Designing an antibody Fv against an acidic helical surface

An acidic protein surface poses a chemical problem: its carboxylates are costly to take out of water, yet a binder must come close to them to reach the hydrophobic side chains in between. The mostly helical site studied here, on a DUF7674 domain-containing protein from unclassified Collinsella, was such a surface. Binding was never measured, and every structure and outcome below came from computational prediction.

Target sequence: MTEHELNAILMDAFPELKEELTLYMEEDGDGMDTGCFLTHEDVLHPFIDQAFKDEDQQILKRVGAYVERLLNLNDEYAENVAIVGIVEWIALDRPPLASLIPFGPKAQAAISEYRAEGNAQ

Starting Fv: VH: DVQLQESGPSLVKPSQTLSLTCSVTGDSLEDYAWSWIRKFPGNRLEYMGYVAWDGVTFYNPSLKSRISITRDTSKNQYYLDLNSVTTEDTATYYCANGRSPYWGQGTLVTVSA VL: DIVLTQSPATLSVTPGNSVSLSCRASQSIYGVLHWYQQKSHESPRLLIKYQKALESGIPSRFSGSGSGTDFTLSINSVETEDFGMYFCQQYLVLPYTFGGGTKLEIK

Co-folded model of the target and the binder:
């Protein structure tokens, strides 16, 4: 799947980010073809952090559902954006979010692999 | 704002344990994963591993069971222990924040008889 | 492990000229590639994340591009402060790996 297609899914899942994503993509210069690791790291991550500060559990539920939506596409790019671009960041770098986001079964399996591999070593 | 500083011996004998400390200021160890990376003579870089916010670790399989990364959150320090060193472990050792541009200054450790 | 092959090993350039440094991955890494600069007696400095995005404070003469396996760091109008080592790093698959480096030196 293309950057354009995956960024469209991001905008669909989080319509409140549409203006900010559009501005980010204009500055990037590639528009909807902007790399999805960049759009997720530079736009989605701060939005999730703000939802944590605001105690907005509805947004956090939508994040969990979004990750499962990406994983259910059965697409390597979308899977890598979901796992490396979101789940890894939360599991390793954002302790409160790891327990507050209701991750679905595919994301929970990925989190368990990160934790089991570390502990099994 | 975040600063990392490596400390420890500059010379270690073969078969001993190489032990290093990373002191972190400007941020809490409980907020991020924290890494050790080494640079061999000849400019080869090797990612050694990390300790995560909750104490979970990852170790490069190339180091097998020789490596241990631990932390002391009360001192805001994390540590590298590398057992059974050889001259092939001579390198500059860096601590680093995994997603941040913040690296320590590096410390050269020579393994020599 | 994912192998990153950097070329050339050494690149000699007169200040004011432009250069390109290559990094090739042994498999697709979906642009999860970072570029570092390391000058003598300094720690590595992150220049570019995700093949393309300049870190804050990095001059606009640096740019990155690439595809799933082939990545390029370009420096337009090299300045004397740019000489040193350049490394690429993949951040997709543990263990993370680095390229062997390119030394940029004055001609």
């Amino acid at each position: 799947m293309t950057e354009h297609e995956l960024n469209a899914i991001l905008m669909d899942a989080f319509p409140e980010l549409k203006e900010e994503l559009t501005l980010y993509m204009e500055e990037d210069g590639d528009g909807m073809d902007t790399g999805c690791f960049l759009t997720h790291e530079d736009v989605l991550h701060p939005f999730i952090d703000q939802a944590f500060k605001d105690e907005d559990q509805q947004i956090l539920k939508r994040v969990g559902a979004y990750v499962e939506r990406l994983l259910n596409l059965n697409d390597e790019y979308a899977e890598n954006v979901a796992i490396v671009g979101i789940v890894e960041w939360i599991a390793l770098d954002r302790p409160p979010l790891a327990s507050l986001i209701p991750f679905g079964p595919k994301a929970q399996a990925a989190i368990s692999e990160y934790r089991a591999e570390g502990n099994a070593q | 704002d975040v600063q990392l500083q490596e400390s420890g011996p500059s010379l270690v004998k073969p078969s001993q344990t190489l032990s290093l400390t990373c002191s972190v200021t400007g941020d809490s160890l409980e907020d991020y994963a924290w890494s050790w990376i080494r640079k061999f003579p000849g400019n080869r870089l090797e990612y050694m591993g990390y300790v995560a916010w909750d104490g979970v670790t990852f170790y490069n399989p190339s180091l097998k069971s020789r490596i241990s990364i631990t932390r002391d959150t009360s001192k805001n320090q994390y540590y590298l222990d590398l057992n059974s060193v050889t001259t092939e472990d001579t390198a500059t050792y860096y601590c680093a924040n995994g997603r941040s541009p913040y690296w320590g200054q590096g410390t050269l450790v020579t393994v020599s008889a | 492990d994912i192998v990153l092959t950097q070329s050339p090993a050494t690149l000699s350039v007169t200040p004011g000229n432009s250069v390109s440094l290559s990094c090739r991955a042994s498999q697709s890494i979906y642009g999860v590639l970072h570029w570092y600069q390391q000058k003598s007696h300094e720690s590595p400095r992150l220049l570019i994340k995700y093949q393309k995005a300049l870190e804050s404070g990095i001059p606009s003469r640096f740019s990155g591009s690439g595809s799933g396996t082939d990545f390029t760091l370009s420096i337009n109008s090299v300045e004397t402060e740019d000489f040193g080592m350049y490394f690429c790093q993949q951040y997709l698959v543990l263990p993370y790996t680095f390229g062997g480096g390119t030394k940029l030196e004055i001609k």

Binder residues carry H: for the heavy chain or L: for the light chain, and target residues have no prefix. Numbering is sequential along each chain.

In the starting model, H:R99 in CDR-H3 formed salt bridges with E41, E88 and D93, while H:A33, H:Y50 and H:W53 gathered around L92. On the light chain, L:K49 paired with E41 and D42, L:K52 paired with D28 and D30, and L:Y50 lay against F37, L38 and E41. Each variant was built on and compared with the current lead, the best design so far, which was initially this Fv.

1. H:Y50S, in CDR-H2, sharply reduced predicted binding. The tyrosine had rested against L92, and with serine the complex could not be modelled reliably. Loss of an aromatic cover for the leucine was a plausible cause, though there were no new contacts to inspect. The edit was dropped.

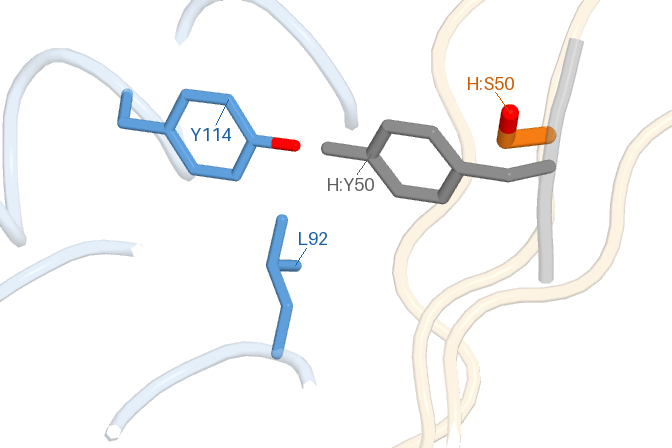
H:Y50S is shown with the old side chain in gray, the new one in orange, and target residues L92 and Y114 in blue. These views use one predicted model apiece and draw its polar contacts as dashes; the discussion ignores those that don't recur across predictions.

2. L:V32I in CDR-L1, together with L:Y91V in CDR-L3, scored below the current lead. Isoleucine met F37 as valine had, and position L:91 still only grazed V84 and E88. Elsewhere, a little packing was gained, but D93 lost its hydrogen bond with the H:A33 backbone and its salt bridge with H:R99. The cost may therefore have been indirect. Neither edit could be singled out, and neither was kept.

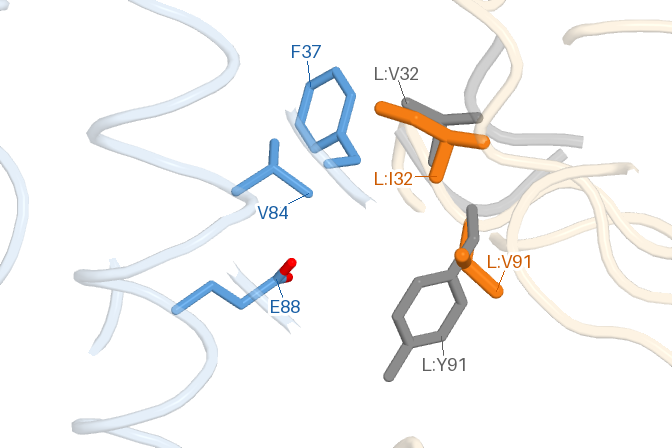
L:V32I and L:Y91V are shown with target residues F37, V84 and E88.

3. H:Y32A, in CDR-H1, left predicted binding essentially unchanged. The ring had leaned on D93, whereas alanine merely brushed L92. The H:A33 hydrogen bond to D93 and the H:R99 salt bridges to E88 and D93 also disappeared, so the contacts did not explain the neutral result. The current lead stayed.

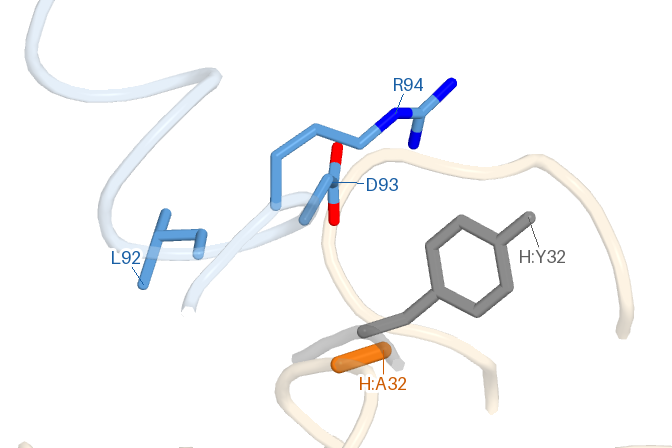
H:Y32A is shown beside target residues L92, D93 and R94.

4. H:R99P, combined with L:Y30W in CDR-L1, was computed to be strongly unfavorable. The arginine had engaged the acidic cluster, and the tyrosine had hydrogen-bonded to E76 while lying against Y77 and N80. No dependable pose emerged for the variant, which was discarded. Proline lacks both a positive charge and a backbone NH, making it a natural suspect, but the bulkier tryptophan may have contributed.

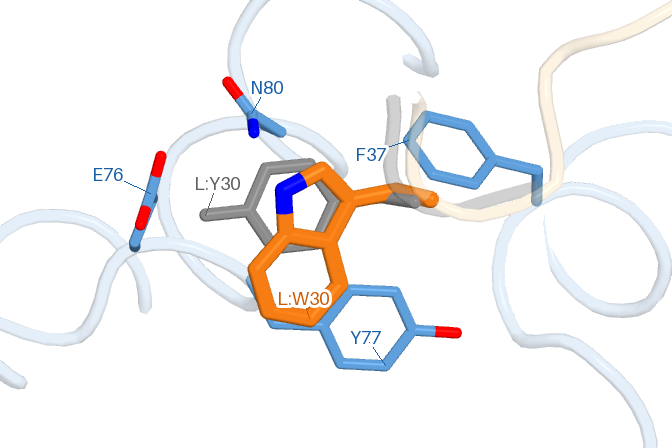
L:Y30W is shown with target residues F37, E76, Y77 and N80.

5. H:W53H in CDR-H2 and L:G31S in CDR-L1 greatly improved predicted binding. Histidine kept the tryptophan's contact with P95 but gave up those with L92 and the A91 backbone. Serine lightly touched F37, where glycine had made no stable contact. Although some polar contacts were lost elsewhere, H:Y50 gained a hydrogen bond to Y114, and H:R99 settled against L92 and bonded to D93 through its own backbone. The pair may have let these neighbors seat better, and both edits passed into the current lead.

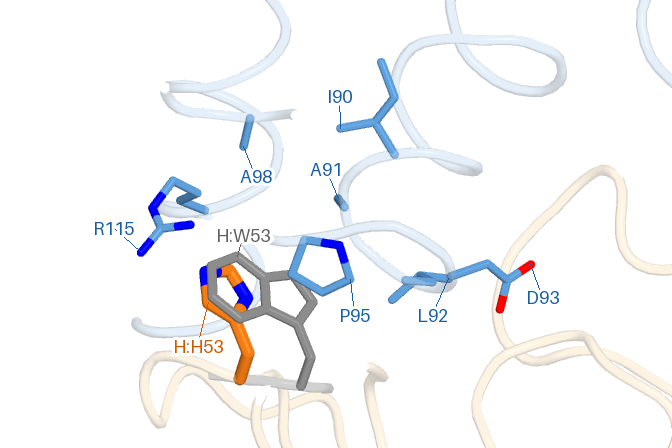
H:W53H is shown among target residues including A91, L92, P95 and R115.

6. H:Y32A, repeated on this new background, again scored level with the current lead and was not adopted. Packing against D93 gave way to glancing contacts with L92 and P95. Neutral results in both backgrounds suggested that this ring contributed little.

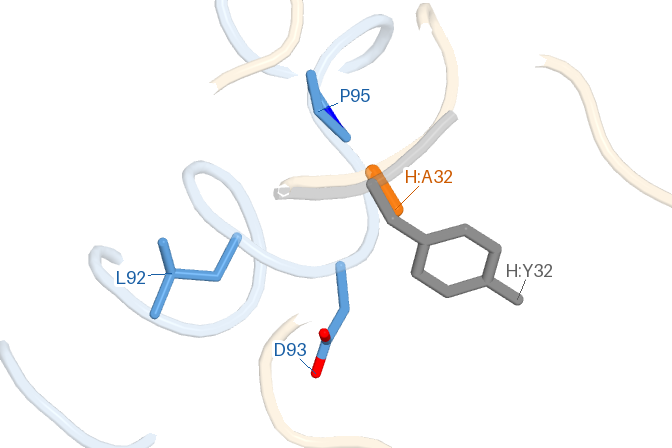
H:Y32A is shown with target residues L92, D93 and P95.

7. A variant carrying H:R99K, L:Y30H, L:S31M and L:L94I scored far below the current lead and was set aside. Lysine kept the hydrogen bond to the V84 backbone and paired with E88, but lost the arginine's contacts with W89 and D93. L:H30 hydrogen-bonded to N80 and no longer met F37, L:M31 reached G35, F37 and L38, and L:I94 in CDR-L3 stayed against Y114. An amine may be a poor substitute for the broad, flat guanidinium here, although the accompanying edits left that uncertain.

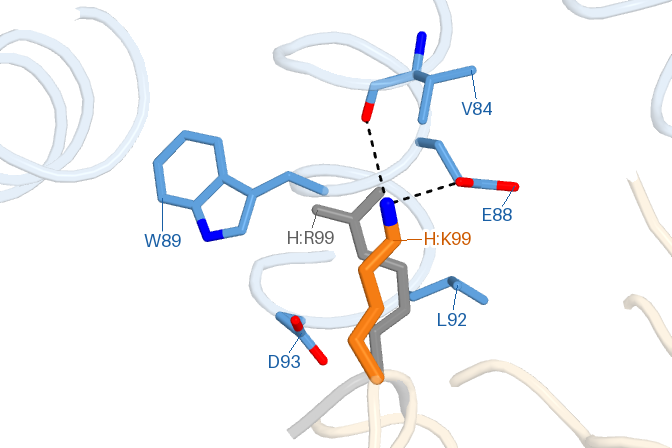
H:R99K is shown with target residues V84, E88, W89, L92 and D93.

8. With H:Y59F, H:R99T, L:S31F and L:L94I, predicted binding was severely reduced. The Fv adopted a different pose: H:T99 lay against D12, L:F31 met T22, M25, G31 and M32, and L:I94 left Y114 to skim P15. In CDR-H2, H:F59 lost the tyrosine's contact with Q121. The shift was consistent with the arginine anchoring the original pose, without isolating its role. None of these edits was retained.

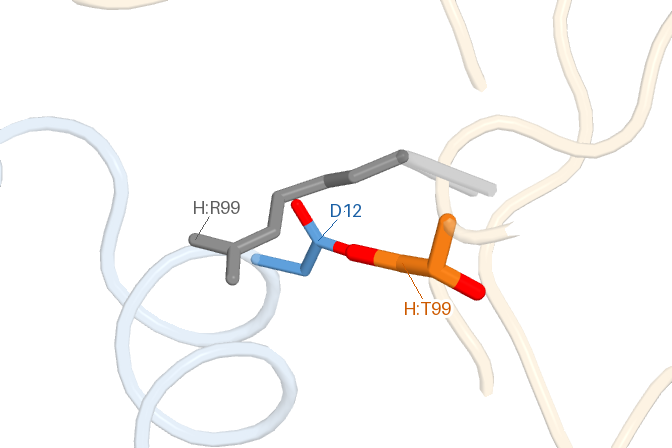
H:R99T is shown near target residue D12, with the old binder laid onto the new pose.

9. H:D31N, H:Y32A, H:V56G and L:A53G were together computed to be favorable, and all entered the current lead. In CDR-H1, H:N31 skirted D93 through P96 as aspartate had, and H:A32 gave up the ring's packing on D93. H:G56 in CDR-H2 loosened the contact with R115, and L:G53 in CDR-L2 only brushed L38. L:K52 gained a hydrogen bond to the D28 backbone, while L:K49 lost its salt bridge to E41. Removing a negative charge near D93 may have eased repulsion, but the gain belonged to the set.

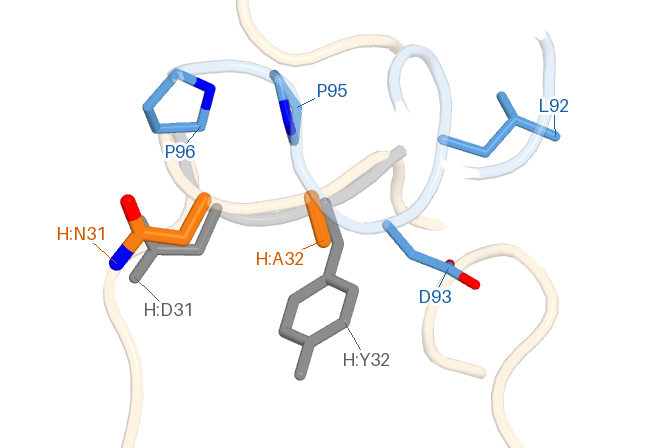
H:D31N and H:Y32A are shown with target residues L92, D93, P95 and P96.

10. L:Y91G alone improved predicted binding and was carried forward. The tyrosine had scarcely reached V84, and glycine made only marginal contact with V84 and E88. However, L:Y96, in the same CDR-L3 loop, gained a hydrogen bond to E88. Glycine may have given the loop the room or flexibility to position that hydroxyl.

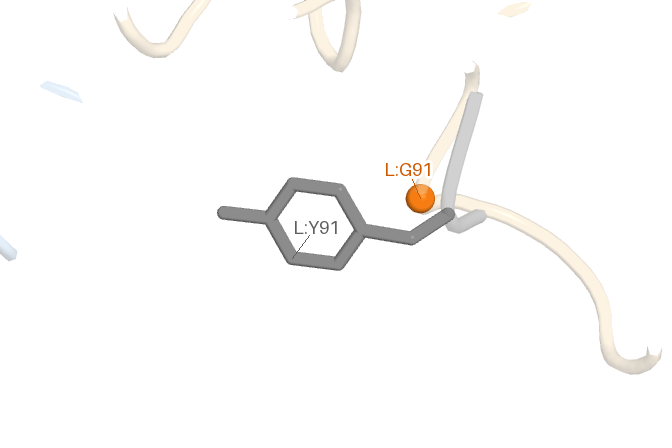
L:Y91G is shown, with no target residue near enough to be drawn.

11. H:A33K, in CDR-H1, was computed to be highly unfavorable and was rejected. Lysine preserved alanine's packing and backbone hydrogen bond with L92, and added a salt bridge to E88. Meanwhile H:R99 lost its packing on L92 and its salt bridge with D93. The added cation probably crowded or competed with the arginine, so an attractive new ion pair came at a net cost.

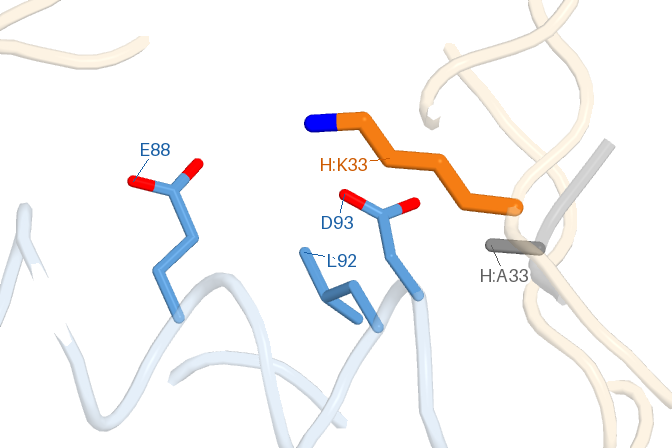
H:A33K is shown beside target residues E88, L92 and D93.

12. H:Y50D scored far below the current lead, which remained in place. Aspartate formed a salt bridge with R115 but sacrificed the tyrosine's packing on L92 and Y114 and its hydrogen bond to Y114. Serine and aspartate had each been very costly as lone edits, suggesting that this position needed a large ring to cover the hydrophobic patch.

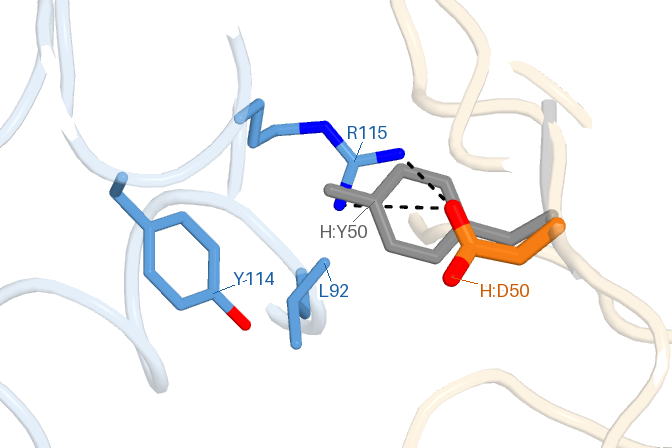
H:Y50D is shown with target residues L92, Y114 and R115.

13. After H:F58Y in CDR-H2 and L:Y30D, predicted binding was about the same, and neither edit was kept. H:Y58 exchanged packing on Q121 for a faint contact with G118. L:D30 stayed against Y77 and hydrogen-bonded to N80 instead of E76. Both positions appeared tolerant, unless opposing effects had cancelled.

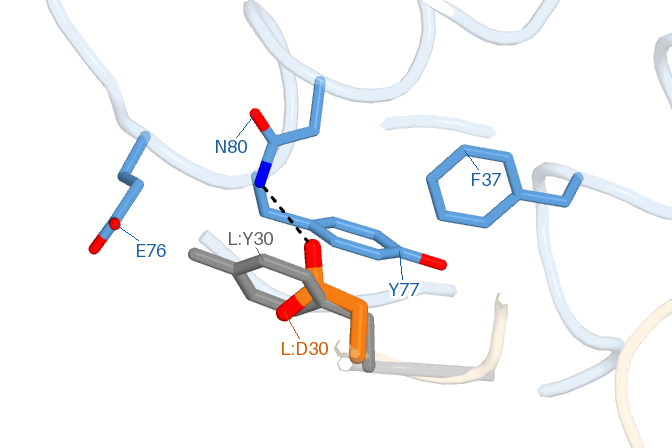
L:Y30D is shown among target residues F37, E76, Y77 and N80.

14. The combination of H:N31D, L:Y50F, L:G91Y and L:L92N reduced predicted binding and was dropped. H:D31 still skirted D93 through P96, L:F50 in CDR-L2 retained the packing on F37, L38 and E41, and L:N92 in CDR-L3 replaced packing on N80 with a hydrogen bond. The hydrogen bonds from L:Y30 to E76 and from L:Y96 to E88 were lost. The latter loss mirrored variant 10, so restoring L:Y91 plausibly explained part of the decline.

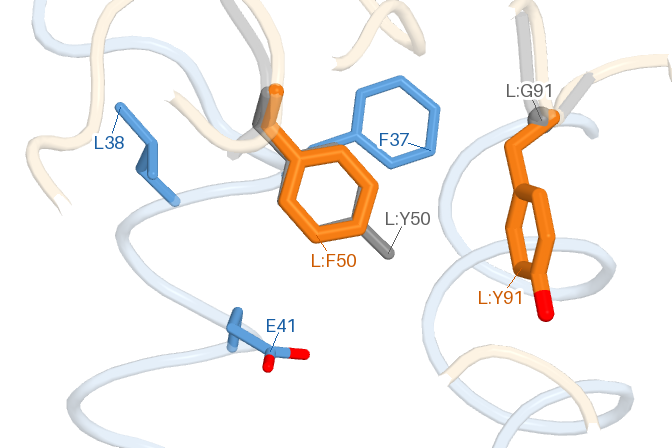
L:Y50F and L:G91Y are shown with target residues F37, L38 and E41.

15. L:E55L, in CDR-L2, was computed to be neutral and was not taken up. Neither side chain made lasting contact with the target. H:R99 gained a salt bridge to E41 and L:K49 met L38, but removing this negative charge brought no evident benefit.

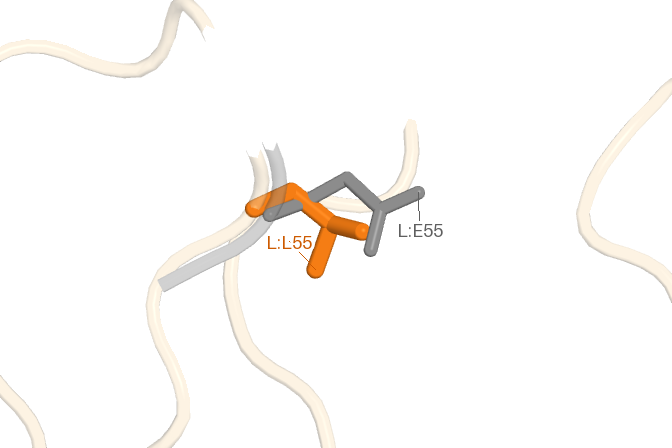
L:E55L is shown, with no target residue close enough to appear.

16. H:A52D, in CDR-H2, scored about even with the current lead, which was retained. Neither alanine nor aspartate engaged the target consistently, which probably explained why the extra acid was tolerated.

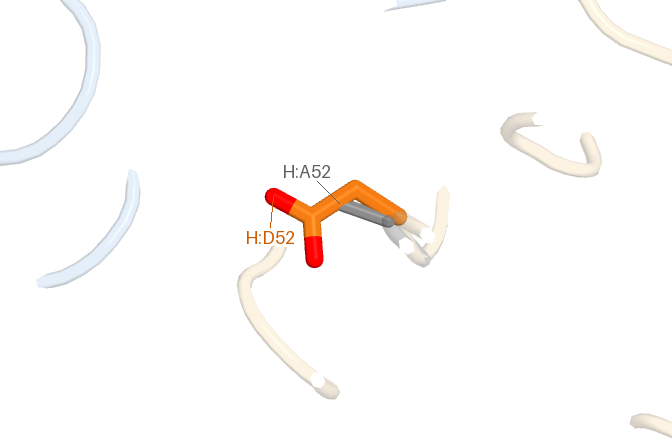
H:A52D is shown, with no target residue within drawing range.

The best design overall was variant 10, whose predicted binding was greatly improved over the start. It carried H:D31N, H:Y32A, H:W53H, H:V56G, L:G31S, L:A53G and L:Y91G.

Final Fv: VH: DVQLQESGPSLVKPSQTLSLTCSVTGDSLENAAWSWIRKFPGNRLEYMGYVAHDGGTFYNPSLKSRISITRDTSKNQYYLDLNSVTTEDTATYYCANGRSPYWGQGTLVTVSA VL: DIVLTQSPATLSVTPGNSVSLSCRASQSIYSVLHWYQQKSHESPRLLIKYQKGLESGIPSRFSGSGSGTDFTLSINSVETEDFGMYFCQQGLVLPYTFGGGTKLEIK

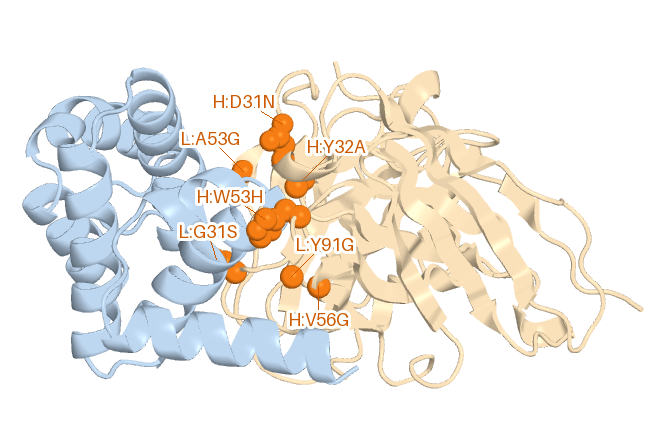
The whole final complex is shown with the target in pale blue, the binder in pale orange, and side chains that differ from the start as orange spheres.

For this target, the predictions favored an arginine at H:99 to span E88 and D93 while lying against W89 and L92, although it was only ever replaced alongside other edits. Lone edits supported tyrosine at H:50 to cover L92 and Y114, a small alanine at H:33 against L92, and glycine at L:91, which accompanied the hydrogen bond from L:Y96 to E88. Histidine at H:53 against P95 and a neutral residue at H:31 were favored as parts of combinations. The modelled interface also used an aromatic ring at L:50 over F37 and L38, and lysines at L:49 and L:52, never varied, facing D42, D28 and D30. The predictions argued against small polar residues at H:50, against replacing H:R99 even with lysine, and against adding a salt bridge at the expense of the packing around L92.